# An antibody Fv against a helical face of a DUF6673 protein

The surface this antibody covers on its target, a DUF6673 domain-containing protein, is almost entirely helical, with hydrophobic side chains along the middle and charged ones around the rim.

Target sequence: MFIWNKEKYPFSILDADTMDKFNAEFVKMLGSLADYEKENSVDGKIYGKGIKEECKIIDAFFNEVLGEGVAEKMFGETYNLADRTSAVKKIYNLTERQLQEEKAKIKEIAKMATGDDKK

Starting heavy and light variable domains: VH: QVQLVQSGAEVRKPGASVKVSCKASGDQFYYYALSWVRQAPGQGLEWMGSIILRFGIAAYAQKFQGRVTITADESTSTAYMELSSLRSEDTAIYYCARDGLSSLDLQSWGKGTLVTVSS VL: DIQMTQSPSTLSASIGDRVTITCRASEGISNWLAWYQQKPGKAPKLLIYKASSLQSGAPSRFSGSGSGTDFTLTISSLQPDDFATYYCQQAYALIWTFGGGTKLEIK

This is the structural model for those sequences.
């Protein structure tokens, strides 16, 4: 479960289709942000219109990964780039946590199967 | 296209720390995943960790968790890897590498920094 | 972590040979697999990404195939410049892992 502003969104990186989509959409989002800023920044800075467009790029990531209309539910009709940046970091950290928890379960099962239990 | 220029060779005693730098040329440093990969003499490649500045993401291999810190300075386009509590088995060439924004593969590599840990 | 097992660890071959190197993942990784070439004293160089896409500037005699757990790097006609160590790497999980490497030597 991904949690944002006390709302829960179904998410498991351990599902193969979800993993594939997350990886593809994450790379696409980074590339789209980089391309936008390369073409539209002034002295390495973006402005209000640019903030809105980057929010839309991040919103597309969440809609593809978590489901259609989810970005509007998460962020409302606001264009706060800092909130969206924090949300991306949070879901990324969740993927790492889910993978680590599964690895810990596999290690426990392997110990039981091999009799390598030193309780 | 992108050049990754690493700091020079280092010699340290066991128990010390070392900090290696990696300066990237070109633009879009903020969006690339920058990784540190090491290679002990005669051995294979070992991923240590990665940083993505755009989202404040840093990820570390479990083997190095607690001993490695990866940071970056956007103003100088320079990444850093600091490895603490050095041991003789940390003697290796340390590479920085970055992705190509189309996938998470390591498209560009620095020339490596030799770190020697000896008493 | 997803384990990447390369075979063989060392391969001897003659110029002109068709060479096949394999890489097996401990879990399904879809097509998120890269191949690198490394020559002595040099940094690794990307050859293949996404299992089968040839990196710009890599010779067309290199090809990659596979999906899921079993992957293959093929050199269609071995050239003198191809004697090197080859590594696979998964980029599927967010903790990346390399295979142990395959040293390709001239026979």
């Amino acid at each position: 479960m991904f949690i944002w502003n006390k709302e829960k969104y179904p998410f498991s990186i351990l599902d193969a289709d979800t993993m594939d989509k997350f990886n593809a959409e994450f790379v696409k989002m980074l590339g789209s942000l980089a391309d936008y800023e390369k073409e539209n920044s002034v002295d390495g800075k973006i402005y209000g219109k640019g903030i809105k467009e980057e929010c839309k790029i991040i919103d597309a990531f969440f809609n593809e990964v978590l489901g259609e209309g989810v970005a509007e539910k998460m962020f409302g009709e606001t264009y706060n780039l800092a909130d969206r940046t924090s949300a991306v970091k949070k879901i990324y950290n969740l993927t790492e946590r889910q993978l680590q928890e599964e690895k810990a379960k596999i290690k426990e099962i392997a110990k039981m199967a091999t009799g390598d239990d030193k309780k | 296209q992108v050049q990754l220029v690493q700091s020079g060779a280092e010699v340290r005693k066991p128990g010390a720390s070392v900090k290696v730098s990696c300066k990237a040329s070109g633009d879009q440093f903020y969006y690339y995943a920058l990784s540190w990969v090491r290679q002990a003499p005669g051995q294979g490649l070992e991923w240590m960790g990665s940083i993505i500045l755009r989202f404040g993401i840093a990820a570390y291999a479990q083997k190095f968790q607690g001993r490695v810190t990866i940071t970056a300075d956007e103003s100088t386009s320079t990444a850093y890897m600091e490895l603490s509590s050095l041991r003789s088995e940390d003697t290796a060439i340390y590479y920085c590498a970055r992705d190509g924004l189309s996938s998470l593969d390591l498209q560009s590599w620095g020339k490596g920094t030799l770190v020697t840990v000896s008493s | 972590d997803i384990q990447m097992t390369q075979s063989p660890s060392t391969l001897s071959a003659s110029i002109g040979d068709r060479v096949t190197i394999t890489c097996r993942a401990s879990e399904g990784i879809s097509n998120w697999l890269a191949w690198y070439q490394q020559k002595p004293g040099k940094a690794p160089k990307l050859l293949i990404y996404k299992a089968s896409s040839l990196q710009s500037g890599a010779p067309s005699r290199f090809s990659g195939s596979g999906s899921g757990t079993d992957f293959t790097l093929t050199i269609s006609s071995l050239q003198p410049d191809d004697f090197a160590t080859y590594y696979c790497q998964q980029a599927y999980a967010l903790i990346w892992t390399f295979g142990g490497g395959t040293k390709l030597e001239i026979k």

The structures and binding outcomes here are all predictions, with no affinity measurements behind them. Numbering is sequential along each chain. Antibody residues are labelled heavy or light, and unlabelled residues belong to the target.

At the outset, heavy CDR-H2 covers the hydrophobic stretch around F26 and L30, CDR-H1 lies by A34 and E37, and CDR-H3 touches V27. The light chain meets the region from M19 to A24 and reaches Y92 and T95. Each mutant is built on, and compared with, the best design so far.

## Heavy CDR-H1, CDR-H2 and their light-chain neighbours

With heavy Y31D and heavy R54G, predicted binding goes down sharply. Heavy Y31 lies against L33, A34 and E37 and hydrogen-bonds to E37, whereas aspartate brings a negative charge up to that glutamate. Glycine also gives up heavy R54's salt bridge to E54 and hydrogen bond to T85. Charge repulsion plausibly contributes, though the two effects cannot be separated.

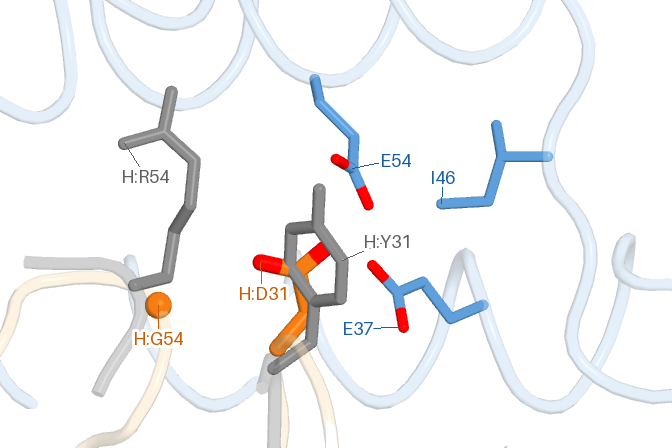
Heavy Y31D and R54G near E37, I46 and E54, with the old binder laid onto the new pose, old side chains gray, new ones orange and target residues blue. Each close-up shows one of several predicted models, with close polar atoms joined by dashes; the text goes by what most predictions agree on, which may be fewer bonds.

Should heavy I57T and light W32V be adopted, the target is expected to be held far more weakly. Threonine keeps heavy I57's contacts with K89 and Y92 but loses F26. In CDR-L1, valine cannot replace the broad ring of light W32 against N23 and A24. The whole antibody shifts, and the backbone hydrogen bond from heavy G56 to K89 disappears.

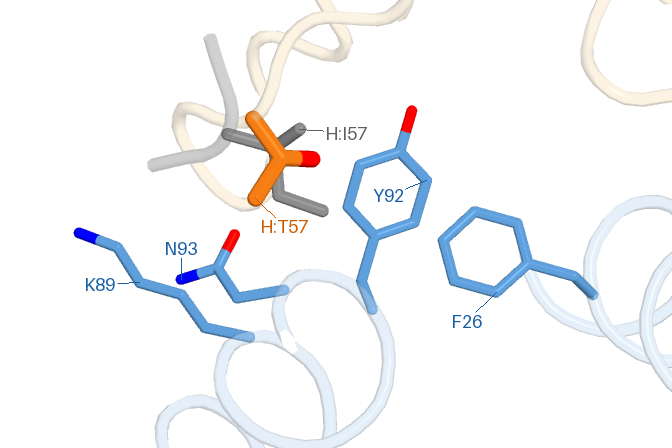
Heavy I57T with target F26, K89, Y92 and N93.

Our calculations indicate that heavy Y31G with heavy F55L disfavors complex formation. Glycine makes no lasting contact. Heavy F55 nestles among M29, L30, L33, T85 and V88, while leucine reaches only F26 and L30. Heavy R54 picks up L33 and a salt bridge to E37, apparently too little to make up for two lost rings.

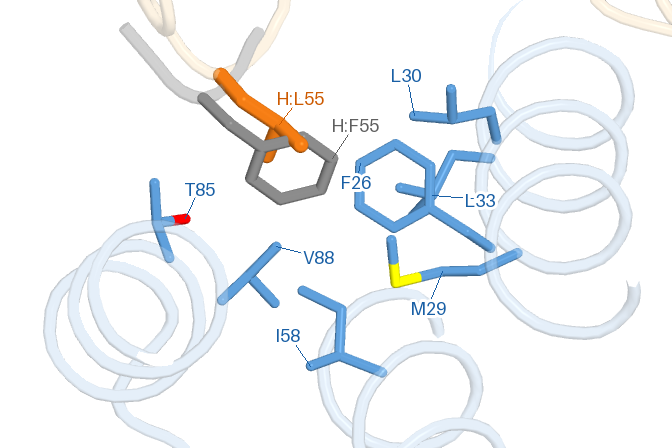
Heavy F55L with target F26, M29, L30, L33, I58, T85 and V88.

The heavy R54T, light Y92R mutant is predicted to keep roughly the same affinity. Threonine loses the E54 salt bridge and only grazes T85, but heavy Y31 now hydrogen-bonds to E54. In CDR-L3, arginine still rests on M19, without the backbone hydrogen bond to N23. The salt bridge therefore looks dispensable, and the starting design stays in place.

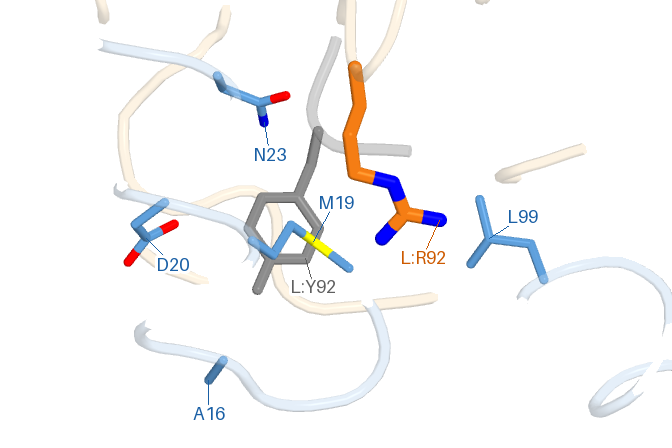
Light Y92R with target A16, M19, D20, N23 and L99.

For heavy I57M and light L94A, modelled binding goes down. Methionine preserves the contacts with F26, K89 and Y92, while alanine withdraws light L94's packing against Y92 and T95. That lost hydrophobic cover is the more visible explanation, although methionine's flexibility may also cost something.

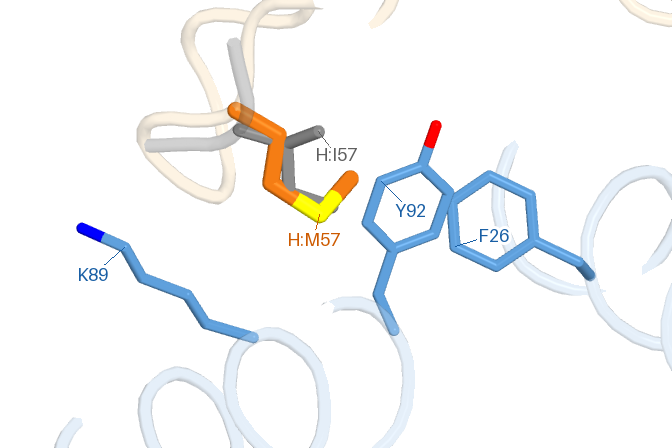
Heavy I57M with target F26, K89 and Y92.

If heavy F55G accompanies light L94A, the predicted hold is far weaker. The complex cannot be placed reliably, so there are no new contacts to read. This mutant shares its alanine with the previous one and fares worse, which suggests that removing the heavy F55 ring from its hydrophobic pocket is costly.

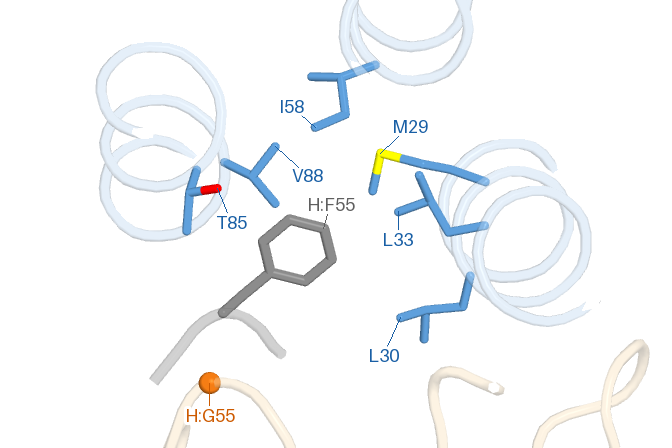
Heavy F55G laid onto the earlier design's pose, with target M29, L30, L33, I58, T85 and V88.

Heavy Y31R with light Y92F is computed to be about neutral toward complex formation. Arginine finds no stable partner despite the nearby glutamates, and phenylalanine trades the M19 contact and backbone hydrogen bond for packing on N23. The contacts do not explain why these losses are tolerated, but heavy Y31 seems not to be essential. Neither mutation is kept.

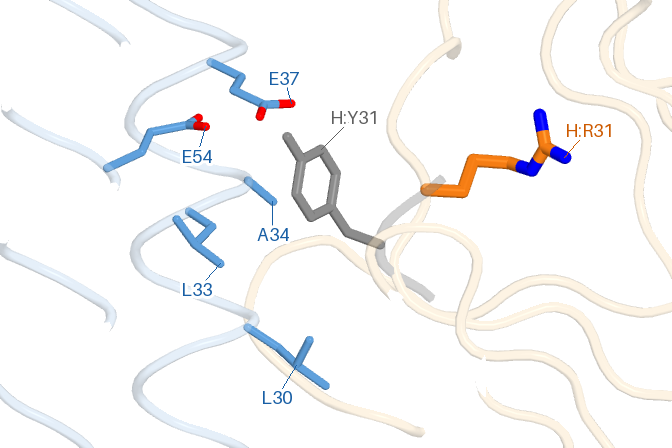
Heavy Y31R with target L30, L33, A34, E37 and E54.

The heavy Y31F, heavy F55L mutant is expected to lose affinity. At heavy 31, phenylalanine touches only E37 and has no hydroxyl to bond with it. Leucine reaches F26, L30 and V88 but misses M29, L33 and T85. Both mutants carrying heavy F55L slip, with or without a ring at heavy 31, so an underfilled pocket is the likely common cause.

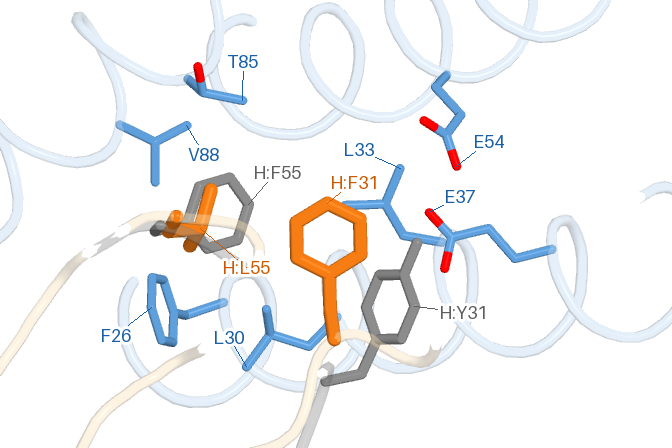
Heavy F55L and Y31F with target F26, L30, L33, E37, E54, T85 and V88.

With heavy R54S and heavy F55Y, predicted binding drops steeply. No dependable binding arrangement emerges. Serine removes the arginine that reaches E54, and tyrosine would carry a hydroxyl into a largely nonpolar pocket. Since threonine is tolerated at heavy 54, I suspect the hydroxyl, though this pair cannot prove it.

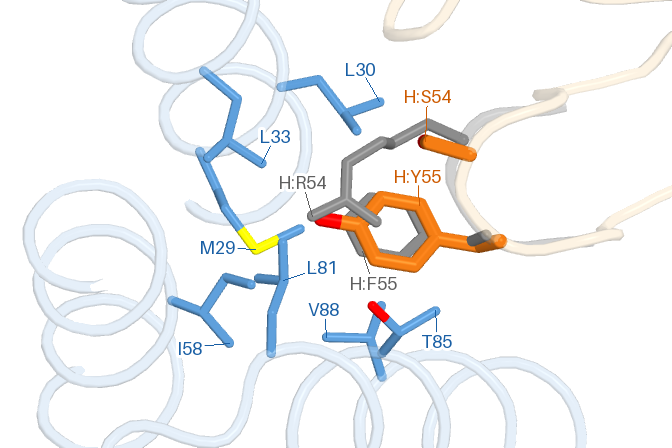
Heavy F55Y and R54S with target M29, L30, L33, I58, L81, T85 and V88.

Should heavy I57L and light W32T be adopted, the target is modelled as more weakly held. Leucine keeps all of isoleucine's partners, though the neighbouring backbone hydrogen bond to K89 is lost. Threonine, like valine earlier, leaves N23 and A24 without the light W32 ring, again suggesting that a small side chain cannot span this gap.

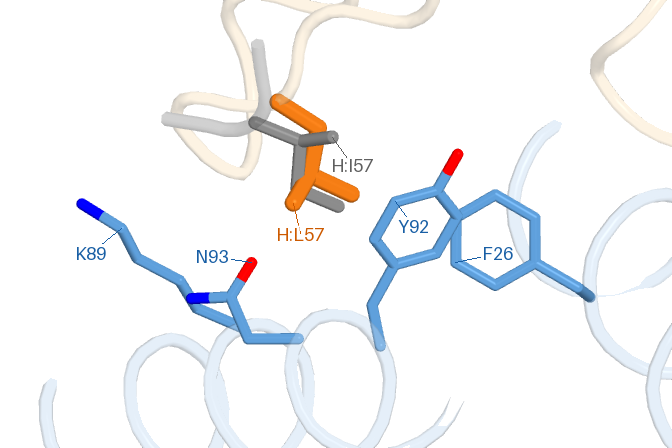
Heavy I57L with target F26, K89, Y92 and N93.

The calculations indicate that heavy F55A with heavy I57L strongly disfavors the complex. Once more the antibody has no well-defined placement. Leucine at heavy 57 is compatible with a docked complex in the previous mutant, so suspicion falls on alanine, whose methyl group would leave most of the pocket empty.

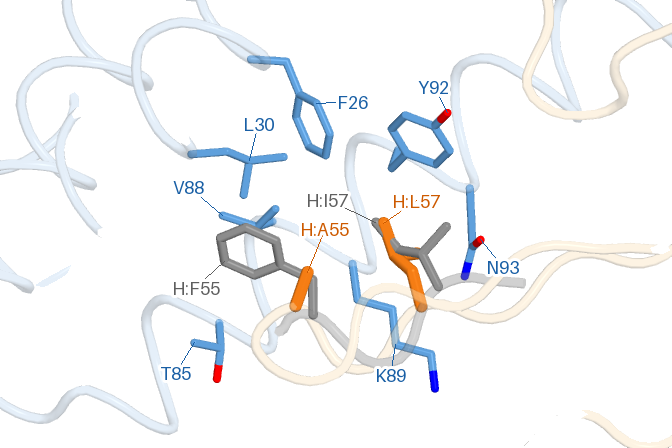
Heavy F55A and I57L with target F26, L30, T85, V88, K89, Y92 and N93.

## The light chain around M19 and N23

The light Y92F, light A93L mutant is predicted to gain affinity. Phenylalanine now packs against I13, M19, N23 and L99. Where light A93 only brushes M19, leucine reaches F22, and its backbone takes over the hydrogen bond to N23. The pair seems to fill a hydrophobic patch, outweighing a lost salt bridge between light D1 and K103. Light Y92F brings no gain alongside heavy Y31R, so the leucine may matter, but it is never tested alone. Both mutations are carried forward.

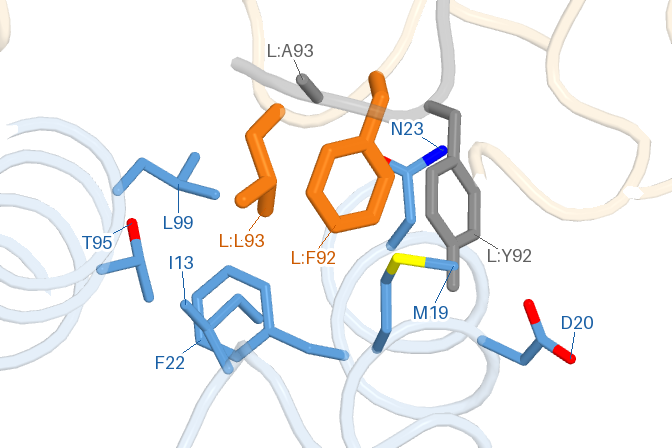
Light Y92F and A93L with target I13, M19, D20, F22, N23, T95 and L99.

With light W32Y and light L93F, computed binding goes down a long way. Tyrosine keeps N23 and hydrogen-bonds to the D20 backbone, but lets go of A24. Phenylalanine retains the backbone bond to N23 yet loses F22, perhaps because its rigid ring cannot fit where leucine does. These modest contact changes only partly explain so large a drop.

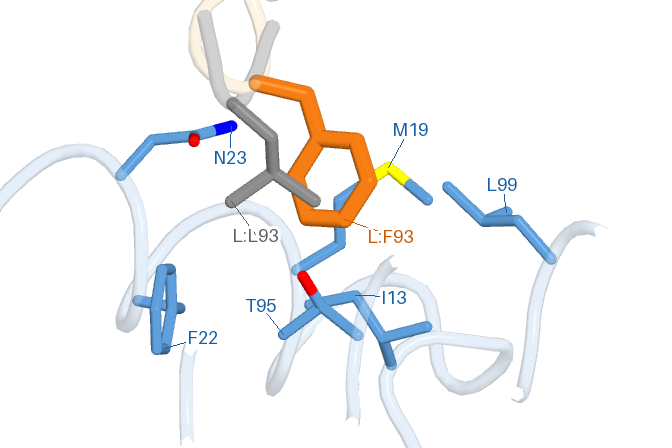
Light L93F with target I13, M19, F22, N23, T95 and L99.

If heavy Q28F and light W32R are adopted, we expect a weaker hold. Heavy Q28, in CDR-H1, has no persistent contact in the best design so far, and phenylalanine merely skims K38 and S41. Arginine forms a salt bridge with D20, but the packing on N23 and A24 goes, as does light S30's hydrogen bond to D20. An ion pair seems a poor exchange for tryptophan's flat face.

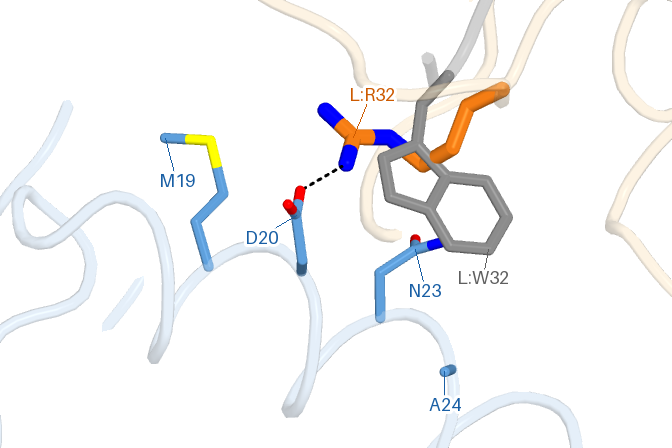
Light W32R with target M19, D20, N23 and A24.

## The hydrophobic centre and its rim

Our calculations indicate that heavy R54I with heavy G56D favors complex formation. Isoleucine exchanges the arginine's polar bonds for packing on T85. Aspartate keeps glycine's backbone hydrogen bond to K89 and adds a salt bridge to the same lysine. Nearby, heavy F55 trades L33 for F26, and heavy Y32 settles on A34. Charge pairing beside snug nonpolar contact plausibly explains the gain, though neither mutation can claim it alone. Both join the best design so far.

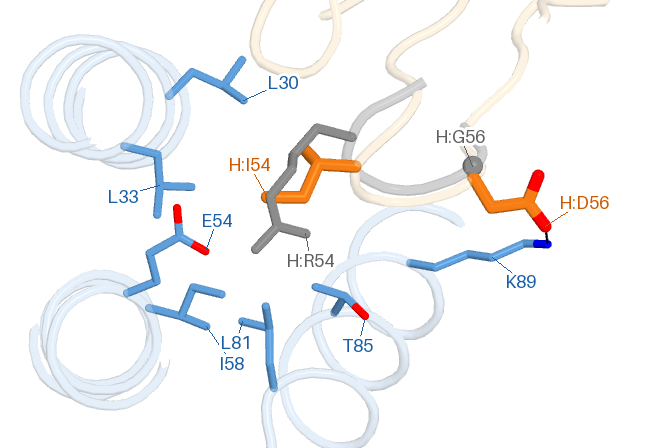
Heavy R54I and G56D with target L30, L33, E54, I58, L81, T85 and K89.

The heavy F55A, light S30T mutant is predicted to lose a great deal of affinity. Threonine in CDR-L1 preserves the hydrogen bond to D20 and adds some packing there. Alanine keeps only V88, abandoning F26, M29, L30 and T85. With the light-chain change so conservative, the emptied pocket is the most likely cause.

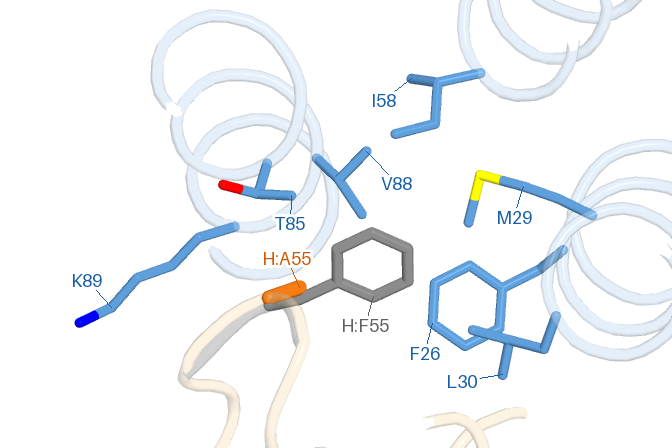
Heavy F55A with target F26, M29, L30, I58, T85, V88 and K89.

With heavy Y32N and heavy L104H, predicted binding goes down. Asparagine loses the tyrosine's contact with A34. In CDR-H3, histidine stays against V27 and adds a hydrogen bond to N23, while heavy Q28 gains contacts with A34 and K38. These additions apparently do not repay making two side chains more polar opposite small hydrophobic residues.

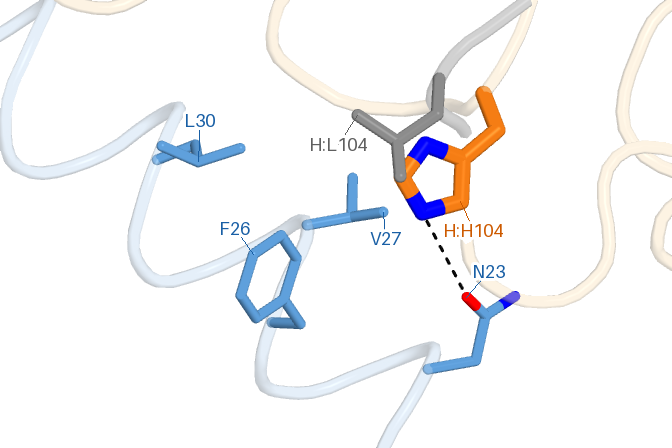
Heavy L104H with target N23, F26, V27 and L30.

## The assembled interface

The best design overall carries heavy R54I and G56D with light Y92F and A93L. It is predicted to bind far better than the starting antibody, and its interface is modelled with confidence.

Final sequences: VH: QVQLVQSGAEVRKPGASVKVSCKASGDQFYYYALSWVRQAPGQGLEWMGSIILIFDIAAYAQKFQGRVTITADESTSTAYMELSSLRSEDTAIYYCARDGLSSLDLQSWGKGTLVTVSS VL: DIQMTQSPSTLSASIGDRVTITCRASEGISNWLAWYQQKPGKAPKLLIYKASSLQSGAPSRFSGSGSGTDFTLTISSLQPDDFATYYCQQAFLLIWTFGGGTKLEIK

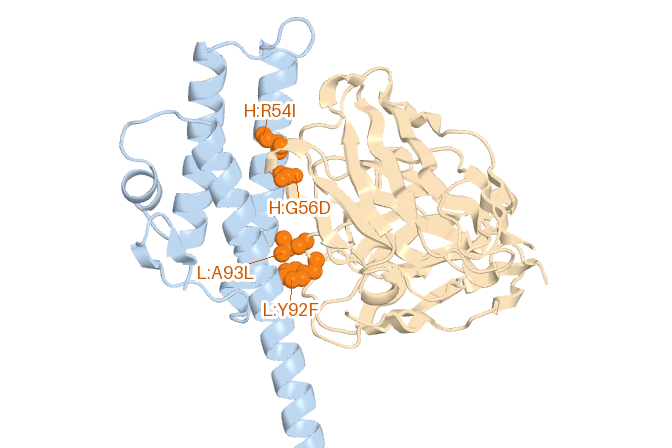
The final complex, with the target pale blue, the binder pale orange and side chains that differ from the start as orange spheres.

The predictions favor a binder with hydrophobic contacts on both chains. Heavy 55 needs phenylalanine among F26, M29, L30, T85 and V88, flanked by isoleucines at heavy 52 and 57. Light 32 is best left as tryptophan over N23 and A24. Phenylalanine at light 92 and leucine at light 93 together cover M19, F22 and L99, with leucine at light 94 against Y92. At the rim, the models favor aspartate at heavy 56 facing K89, paired with isoleucine at heavy 54 against T85.

Because the mutations come in pairs, the warnings are inferences too. The predictions argue against shrinking or hydroxylating heavy F55, replacing light W32, trimming light L94, putting a ring at light 93, or placing an acid at heavy 31 beside E37. They also disfavor making heavy 32 and 104 more polar together. On this surface, a new hydrogen bond or salt bridge is not expected to rescue a design that gives up its main packing contacts.